# Side-chain replacements in a minibinder against an Oscillospiraceae DUF7668 protein

Target, a DUF7668 domain-containing protein from Oscillospiraceae: MHGYQIRTLIEKMYLIQRLIVEQNWDELKKTCKIACEVEEILYEINQYPGKITCCENINDFFDTLVLGDFDGFNIYATIDFWYDNEQSDLSMECYAEFYGRLLKSITLNKVHVF

Starting minibinder, 83 residues: MEIIYTKAQIRFIKFLERLAKRARRPKHREYYLRLIKLVESSGGSFDFDELYKFRFYLKNDLNISERSIEKIFAAFRNYELRQ

Folding the sequences together gives this model.
Amino acid sequence: MHGYQIRTLIEKMYLIQRLIVEQNWDELKKTCKIACEVEEILYEINQYPGKITCCENINDFFDTLVLGDFDGFNIYATIDFWYDNEQSDLSMECYAEFYGRLLKSITLNKVHVF
Amino acid sequence: MEIIYTKAQIRFIKFLERLAKRARRPKHREYYLRLIKLVESSGGSFDFDELYKFRFYLKNDLNISERSIEKIFAAFRNYELRQ
């Protein structure tokens, strides 16, 4: 997977995570396809003590990125959520479709401790 | 300890330490901590072959799901491939 595709993917996933943290469901639905229920997302994020926060350091956020196998077009990826500015083992999984440099679509599959 | 780790090994240990700190399930906390010990005990010789051999222990003794193991193992591979 090329560096420009990884950068596009992580920037999009950061935006998606921020919208979940802010509970901006209307904007989330405009930002990606959603393959889970908002109630399921809320259930998962409410299982942790502390306050869910956005990671302020993009490098620390990037360190939580786990890429699946890339077939040249499609990839699964996960990133982790933050509580009280500390990484947790709660992740969001996305499925991304690329056409060259273009991120054709991205789907939020679920929020889960994998 | 005067062992020289690779950048990927350092990132993997840090990743596992962060996960262990806020692990939701006790068996996952134990699994992250045991992986940290594996890397530390192997020192600079730790590699994917050692990680892969440890997979059978995780499945058989700790009953860790295949998917959880695949995610964590992919994290180490990702660190090795990233600049």

The target site combines acidic residues (E44, D63, D80, D84, E86, D89, E93) with hydrophobic ones (Y48, V66, L67, V113, F114), many of them in loops. The binder meets it with helices 1, 2 and 4 and the loop after helix 1. All structures and binding changes described here are computed predictions, not experimental observations. Each candidate is built from, and compared with, the best design so far, called the incumbent.

## A23N

A23N is predicted to impair binding severely and is discarded. Binder A23, in the loop after helix 1, only grazes target D89, and the candidate cannot be placed reliably on the target. The larger, polar asparagine may crowd this spot or distort the loop.

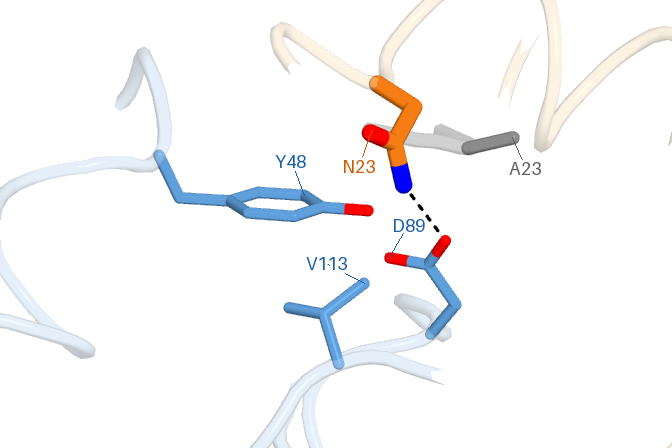
A23N near target Y48, D89 and V113, with the old side chain gray, the new one orange and target residues blue. Each close-up shows one of several predicted models, with close polar atoms joined by dashes; the description keeps to bonds found in a majority of the models.

## A74L

A74L is predicted to improve binding greatly and becomes the incumbent. On binder helix 4, alanine lightly touches target V66 and L67; leucine extends that light contact to G68. Elsewhere, binder R67 no longer lies near the like-charged target K110. Better coverage of a hydrophobic loop is a plausible cause, although the contact changes are modest for so large a gain.

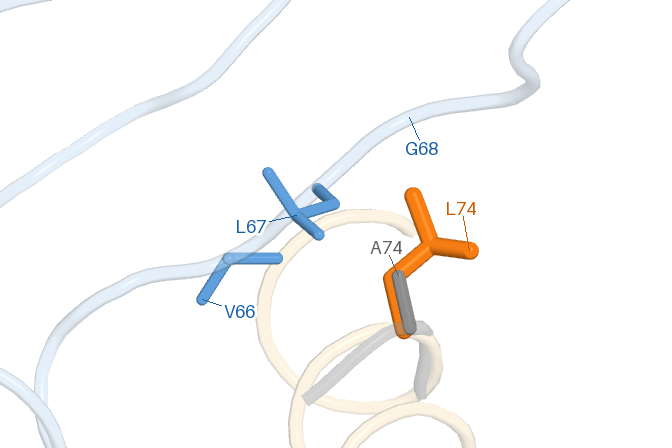
A74L beside target V66, L67 and G68.

## K14R

K14R is predicted to be harmless but brings no gain, so the incumbent stands. On binder helix 1, lysine has no stable target partner, whereas arginine forms a salt bridge with target D63. That aspartate already pairs with binder R11 in the starting design, so another positive partner may add little.

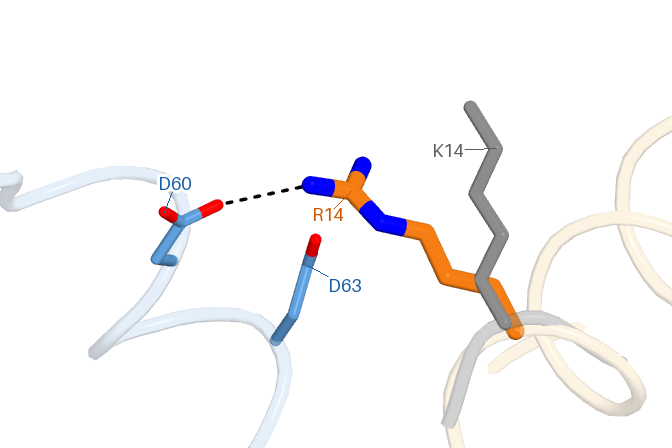
K14R with target D60 and D63.

## Y32E/Y79F

The pair Y32E/Y79F is predicted to be very harmful and is dropped. Binder Y32, on helix 2, rests against target D89 and hydrogen-bonds to it, while Y79, on helix 4, hydrogen-bonds to the backbone of target D63. The candidate has no dependable bound structure. Glutamate could repel D89, and phenylalanine lacks the bonding hydroxyl, but their effects cannot be separated.

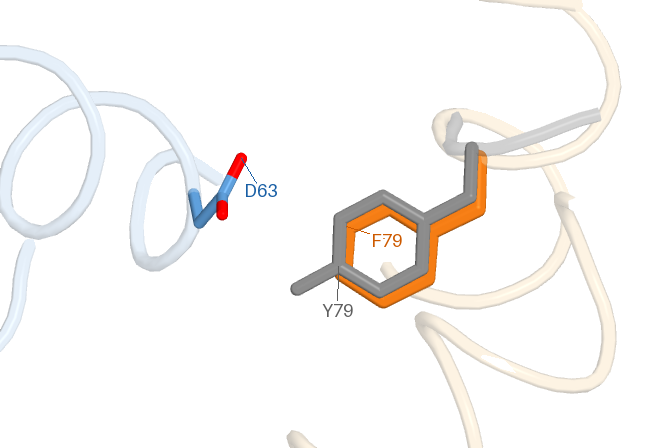
Y79F next to target D63.

## R34K

R34K is predicted to leave binding essentially unchanged and is not adopted. Neither residue at this position on binder helix 2 engages the target consistently, and the positive charge is conserved.

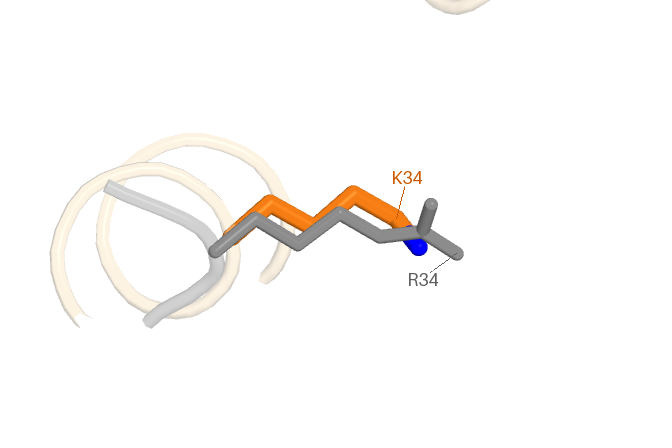
R34K, with no target residue close enough to draw.

## L38E

A large predicted impairment of binding follows L38E, which is rejected. Binder L38, on helix 2, has no lasting target contact, yet the modelled complex becomes uncertain without it. Interface contacts do not explain this; glutamate may destabilize the binder's own fold.

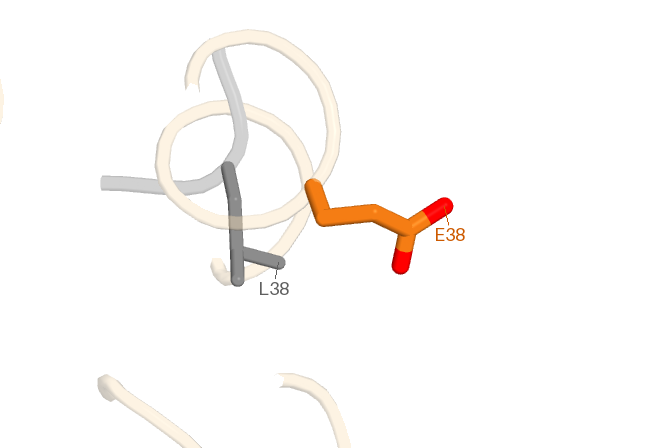
L38E, with no target residue within drawing range.

## L19A/R82L

Together, L19A/R82L are predicted to impair binding sharply, and neither is kept. Binder L19, on helix 1, lies against target Q87 and D89, and R82, on helix 4, against target F62. No trustworthy arrangement emerges for the candidate. Alanine could leave a cavity, and leucine removes arginine's reach and charge, but the loss cannot be assigned to either.

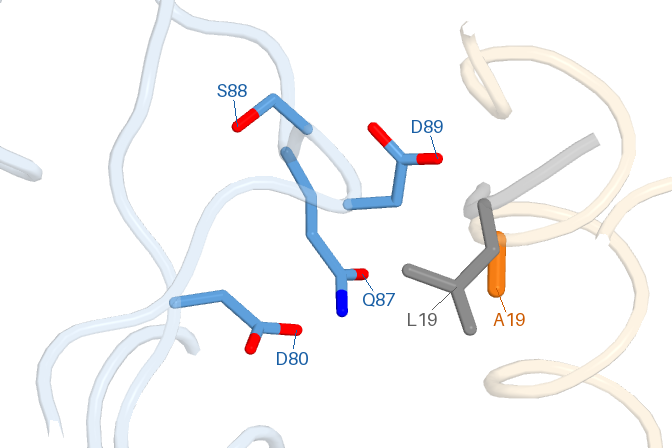
L19A among target D80, Q87, S88 and D89.

## K71D

K71D is predicted to be highly harmful and is set aside. From binder helix 4, K71 lies along target V66, forms a salt bridge with D80 and hydrogen-bonds to S91. With aspartate, the binder's placement is unresolved. A short, negative side chain probably cannot reach these partners and would repel D80.

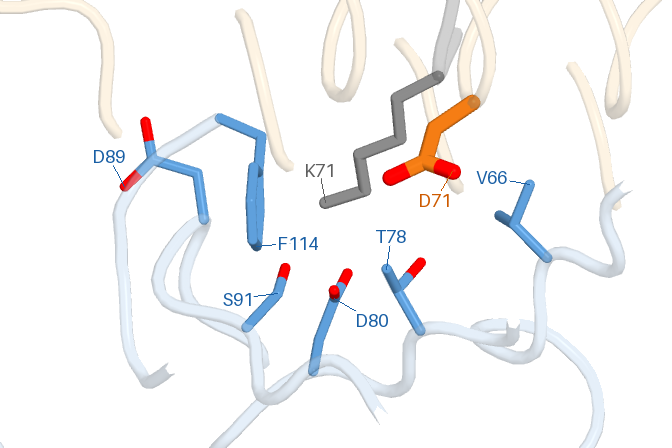
K71D laid onto the incumbent's pose, with target V66, T78, D80, D89, S91 and F114.

## R18Q

R18Q is predicted to impair binding heavily, leaving the incumbent in place. Binder R18, on helix 1, forms a salt bridge with target D60 and leans on Q87. The glutamine candidate yields no reliable complex, suggesting that this acidic region needs arginine's charge or length.

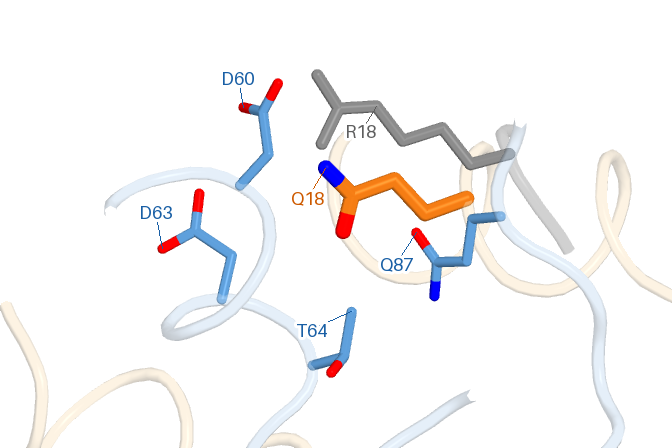
R18Q superimposed on the incumbent's pose, near target D60, D63, T64 and Q87.

## R18Q/S68T

R18Q/S68T is predicted to be very harmful and is discarded. Besides removing the binder's salt bridge to target D60, it alters S68 on helix 4, which hydrogen-bonds to the backbone of target F114. The bound arrangement is again uncertain. Since R18Q alone does comparable damage, the effect of threonine remains unknown.

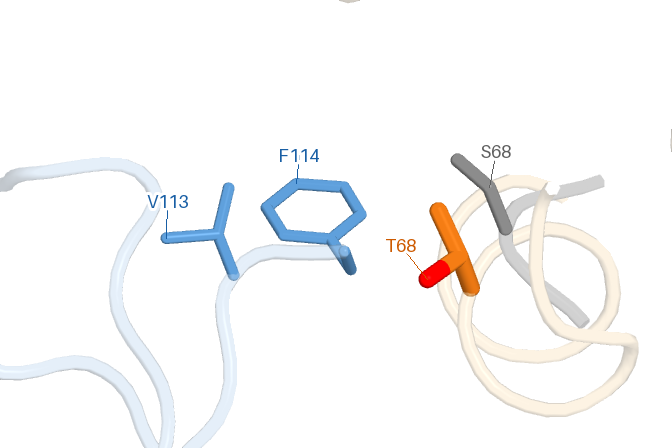
S68T beside target V113 and F114.

## R24I/H28Y/R29K/I72Q

The combination R24I/H28Y/R29K/I72Q is predicted to improve binding and becomes the incumbent. In the binder loop, I24 keeps arginine's contact with target Q47 and Y48 but gives up the salt bridge to E44, the contact with V113 and a backbone hydrogen bond to D89. On helix 2, Y28 settles against target V113, where histidine only brushes D89, V113 and F114. Binder positions 29 and 72 have no persistent target contact before or after.

Elsewhere, binder R18 and Y79 gain hydrogen bonds to target Q87 and D63, respectively, while binder K21 stops resting against target E86. Nonpolar contact around Y48 and V113 may outweigh the lost polar bonds, but no single replacement can be credited.

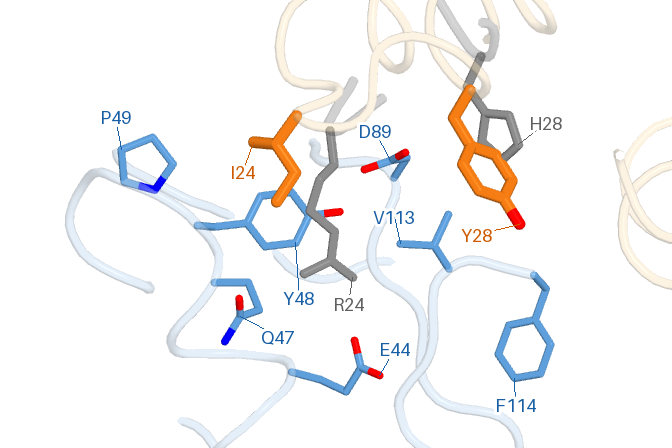
R24I and H28Y with target E44, Q47, Y48, P49, D89, V113 and F114.

## I24R/Y28H/K29R/L74A

I24R/Y28H/K29R/L74A is predicted to impair binding greatly and is not retained. These reversions leave Q72 as the only difference from the start. They remove binder I24 from target Q47 and Y48, Y28 from V113, and L74 from the V66–G68 loop; K29 has no regular partner. The candidate cannot be positioned with confidence. The result fits the earlier benefit of leucine at 74, without isolating it.

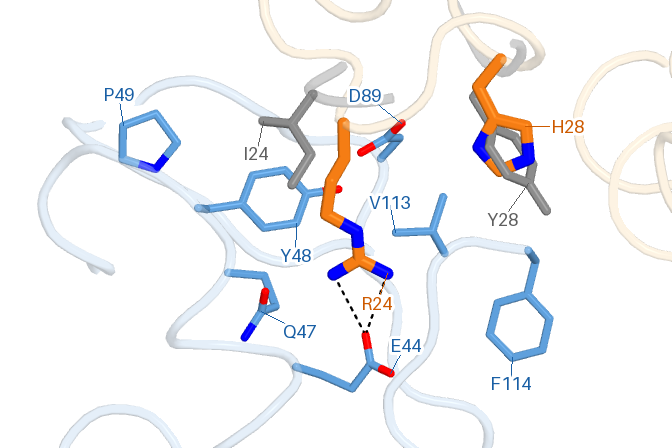
I24R and Y28H near target E44, Q47, Y48, P49, D89, V113 and F114.

## F15R/R25Y

The pair F15R/R25Y is predicted to be helpful and gives a new incumbent. On binder helix 1, F15 sits against target Q87, whereas R15 makes glancing contact with D63, T64, V66, D80 and Q87. In the loop, R25Y trades a salt bridge with target E44 for contact with V113. Positive charge near the aspartates and an aromatic ring on the valine could each contribute; their shares are unknown.

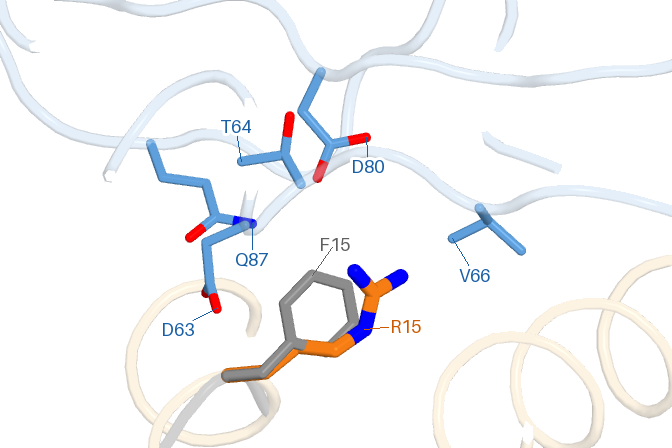
F15R among target D63, T64, V66, D80 and Q87.

## I13L

I13L is predicted to be neutral for binding and is not carried forward. Both isomers at this position on binder helix 1 lack sustained target contact, and they are similar in size and hydrophobicity.

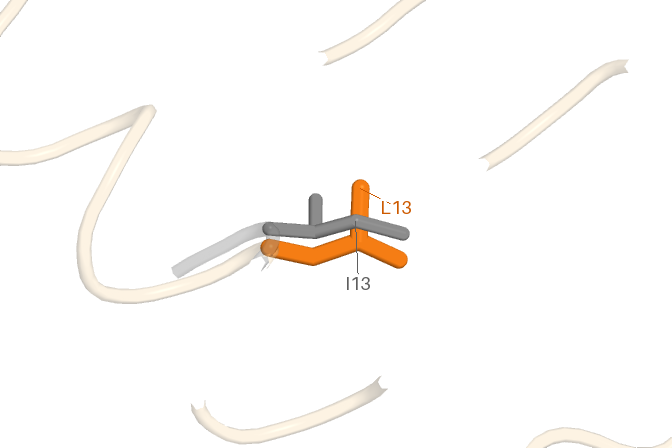
I13L, with no target residue near enough to show.

## R82F

Predicted binding is about the same with R82F, so the incumbent keeps arginine. Binder R82 lies against target F62 and hydrogen-bonds to the backbone of L65; phenylalanine instead meets target I6 and L67. The new hydrophobic contacts may offset those lost. Arginine thus appears dispensable here, which casts suspicion on L19A in the earlier pair, although leucine at 82 is untested alone.

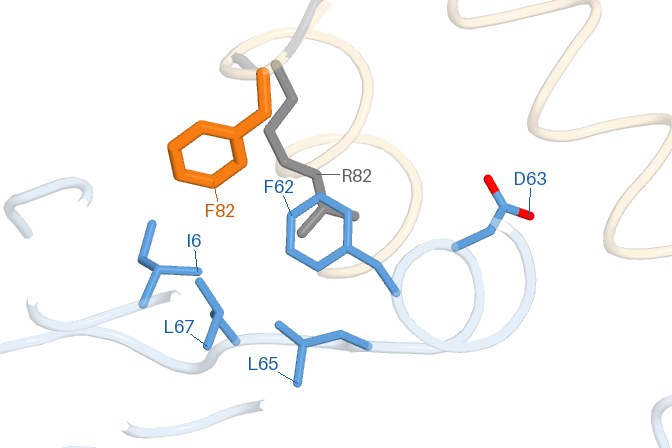
R82F with target I6, F62, D63, L65 and L67.

## Y32Q

Y32Q is predicted to impair binding and is rejected. Binder Y32 both covers target D89 and hydrogen-bonds to it, while glutamine holds no stable contact. Hydrogen-bonding ability alone seems insufficient without tyrosine's reach and ring, which also fits the outcome of Y32E/Y79F.

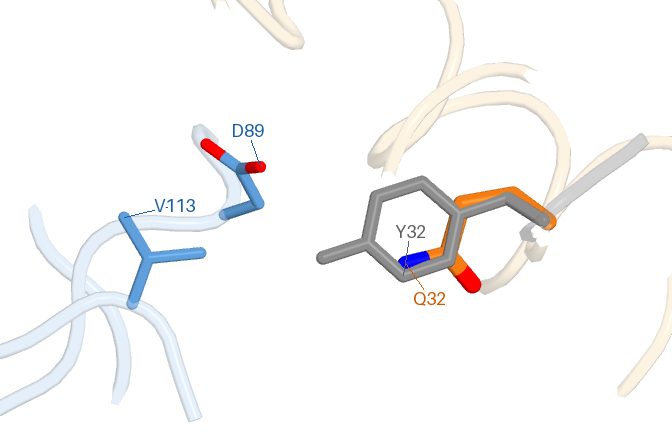
Y32Q near target D89 and V113.

## The final design and what the target favors

The best design carries F15R/R24I/R25Y/H28Y/R29K/I72Q/A74L. It is predicted to bind far better than the start, with a confidently modelled interface.

Final sequence: MEIIYTKAQIRFIKRLERLAKRAIYPKYKEYYLRLIKLVESSGGSFDFDELYKFRFYLKNDLNISERSIEKQFLAFRNYELRQ

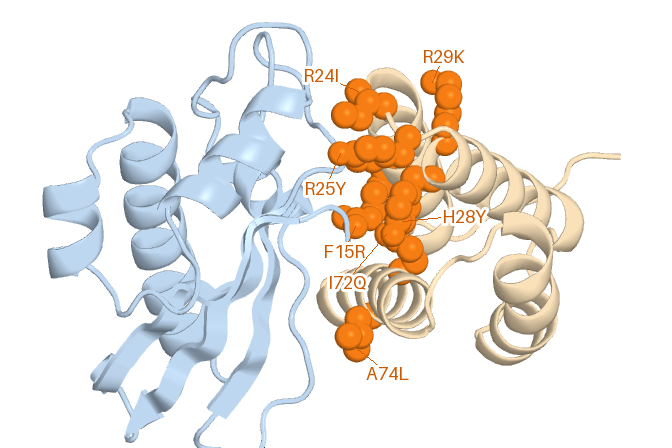
The final complex, with the target pale blue, the binder pale orange and side chains that differ from the start as orange spheres.

The predictions favor long, positive side chains facing the target's acidic residues. The clearest cases are binder K71, at target D80 and S91, and R18, which pairs with D60 initially and D63 in the final model. Binder R11, K21, R22, R67 and R77 also form salt bridges, though their importance is untested.

Hydrophobic and aromatic contacts complete the interface. The predictions favor binder L74 over the target's V66–G68 loop and Y32 at target D89. With support only from combined replacements, they also favor I24 at target Q47 and Y48, Y25 and Y28 at V113, R15 near the aspartates, and retention of L19 and Y79. Position 82 accepts arginine or phenylalanine, and conservative changes at 13, 14 and 34 make little difference.

The predictions disfavor acidic or neutral substitutes for the key positive residues, as in K71D and R18Q, along with loss of the ring at 32, asparagine at 23 and glutamate in place of L38, even though that leucine lies away from the target.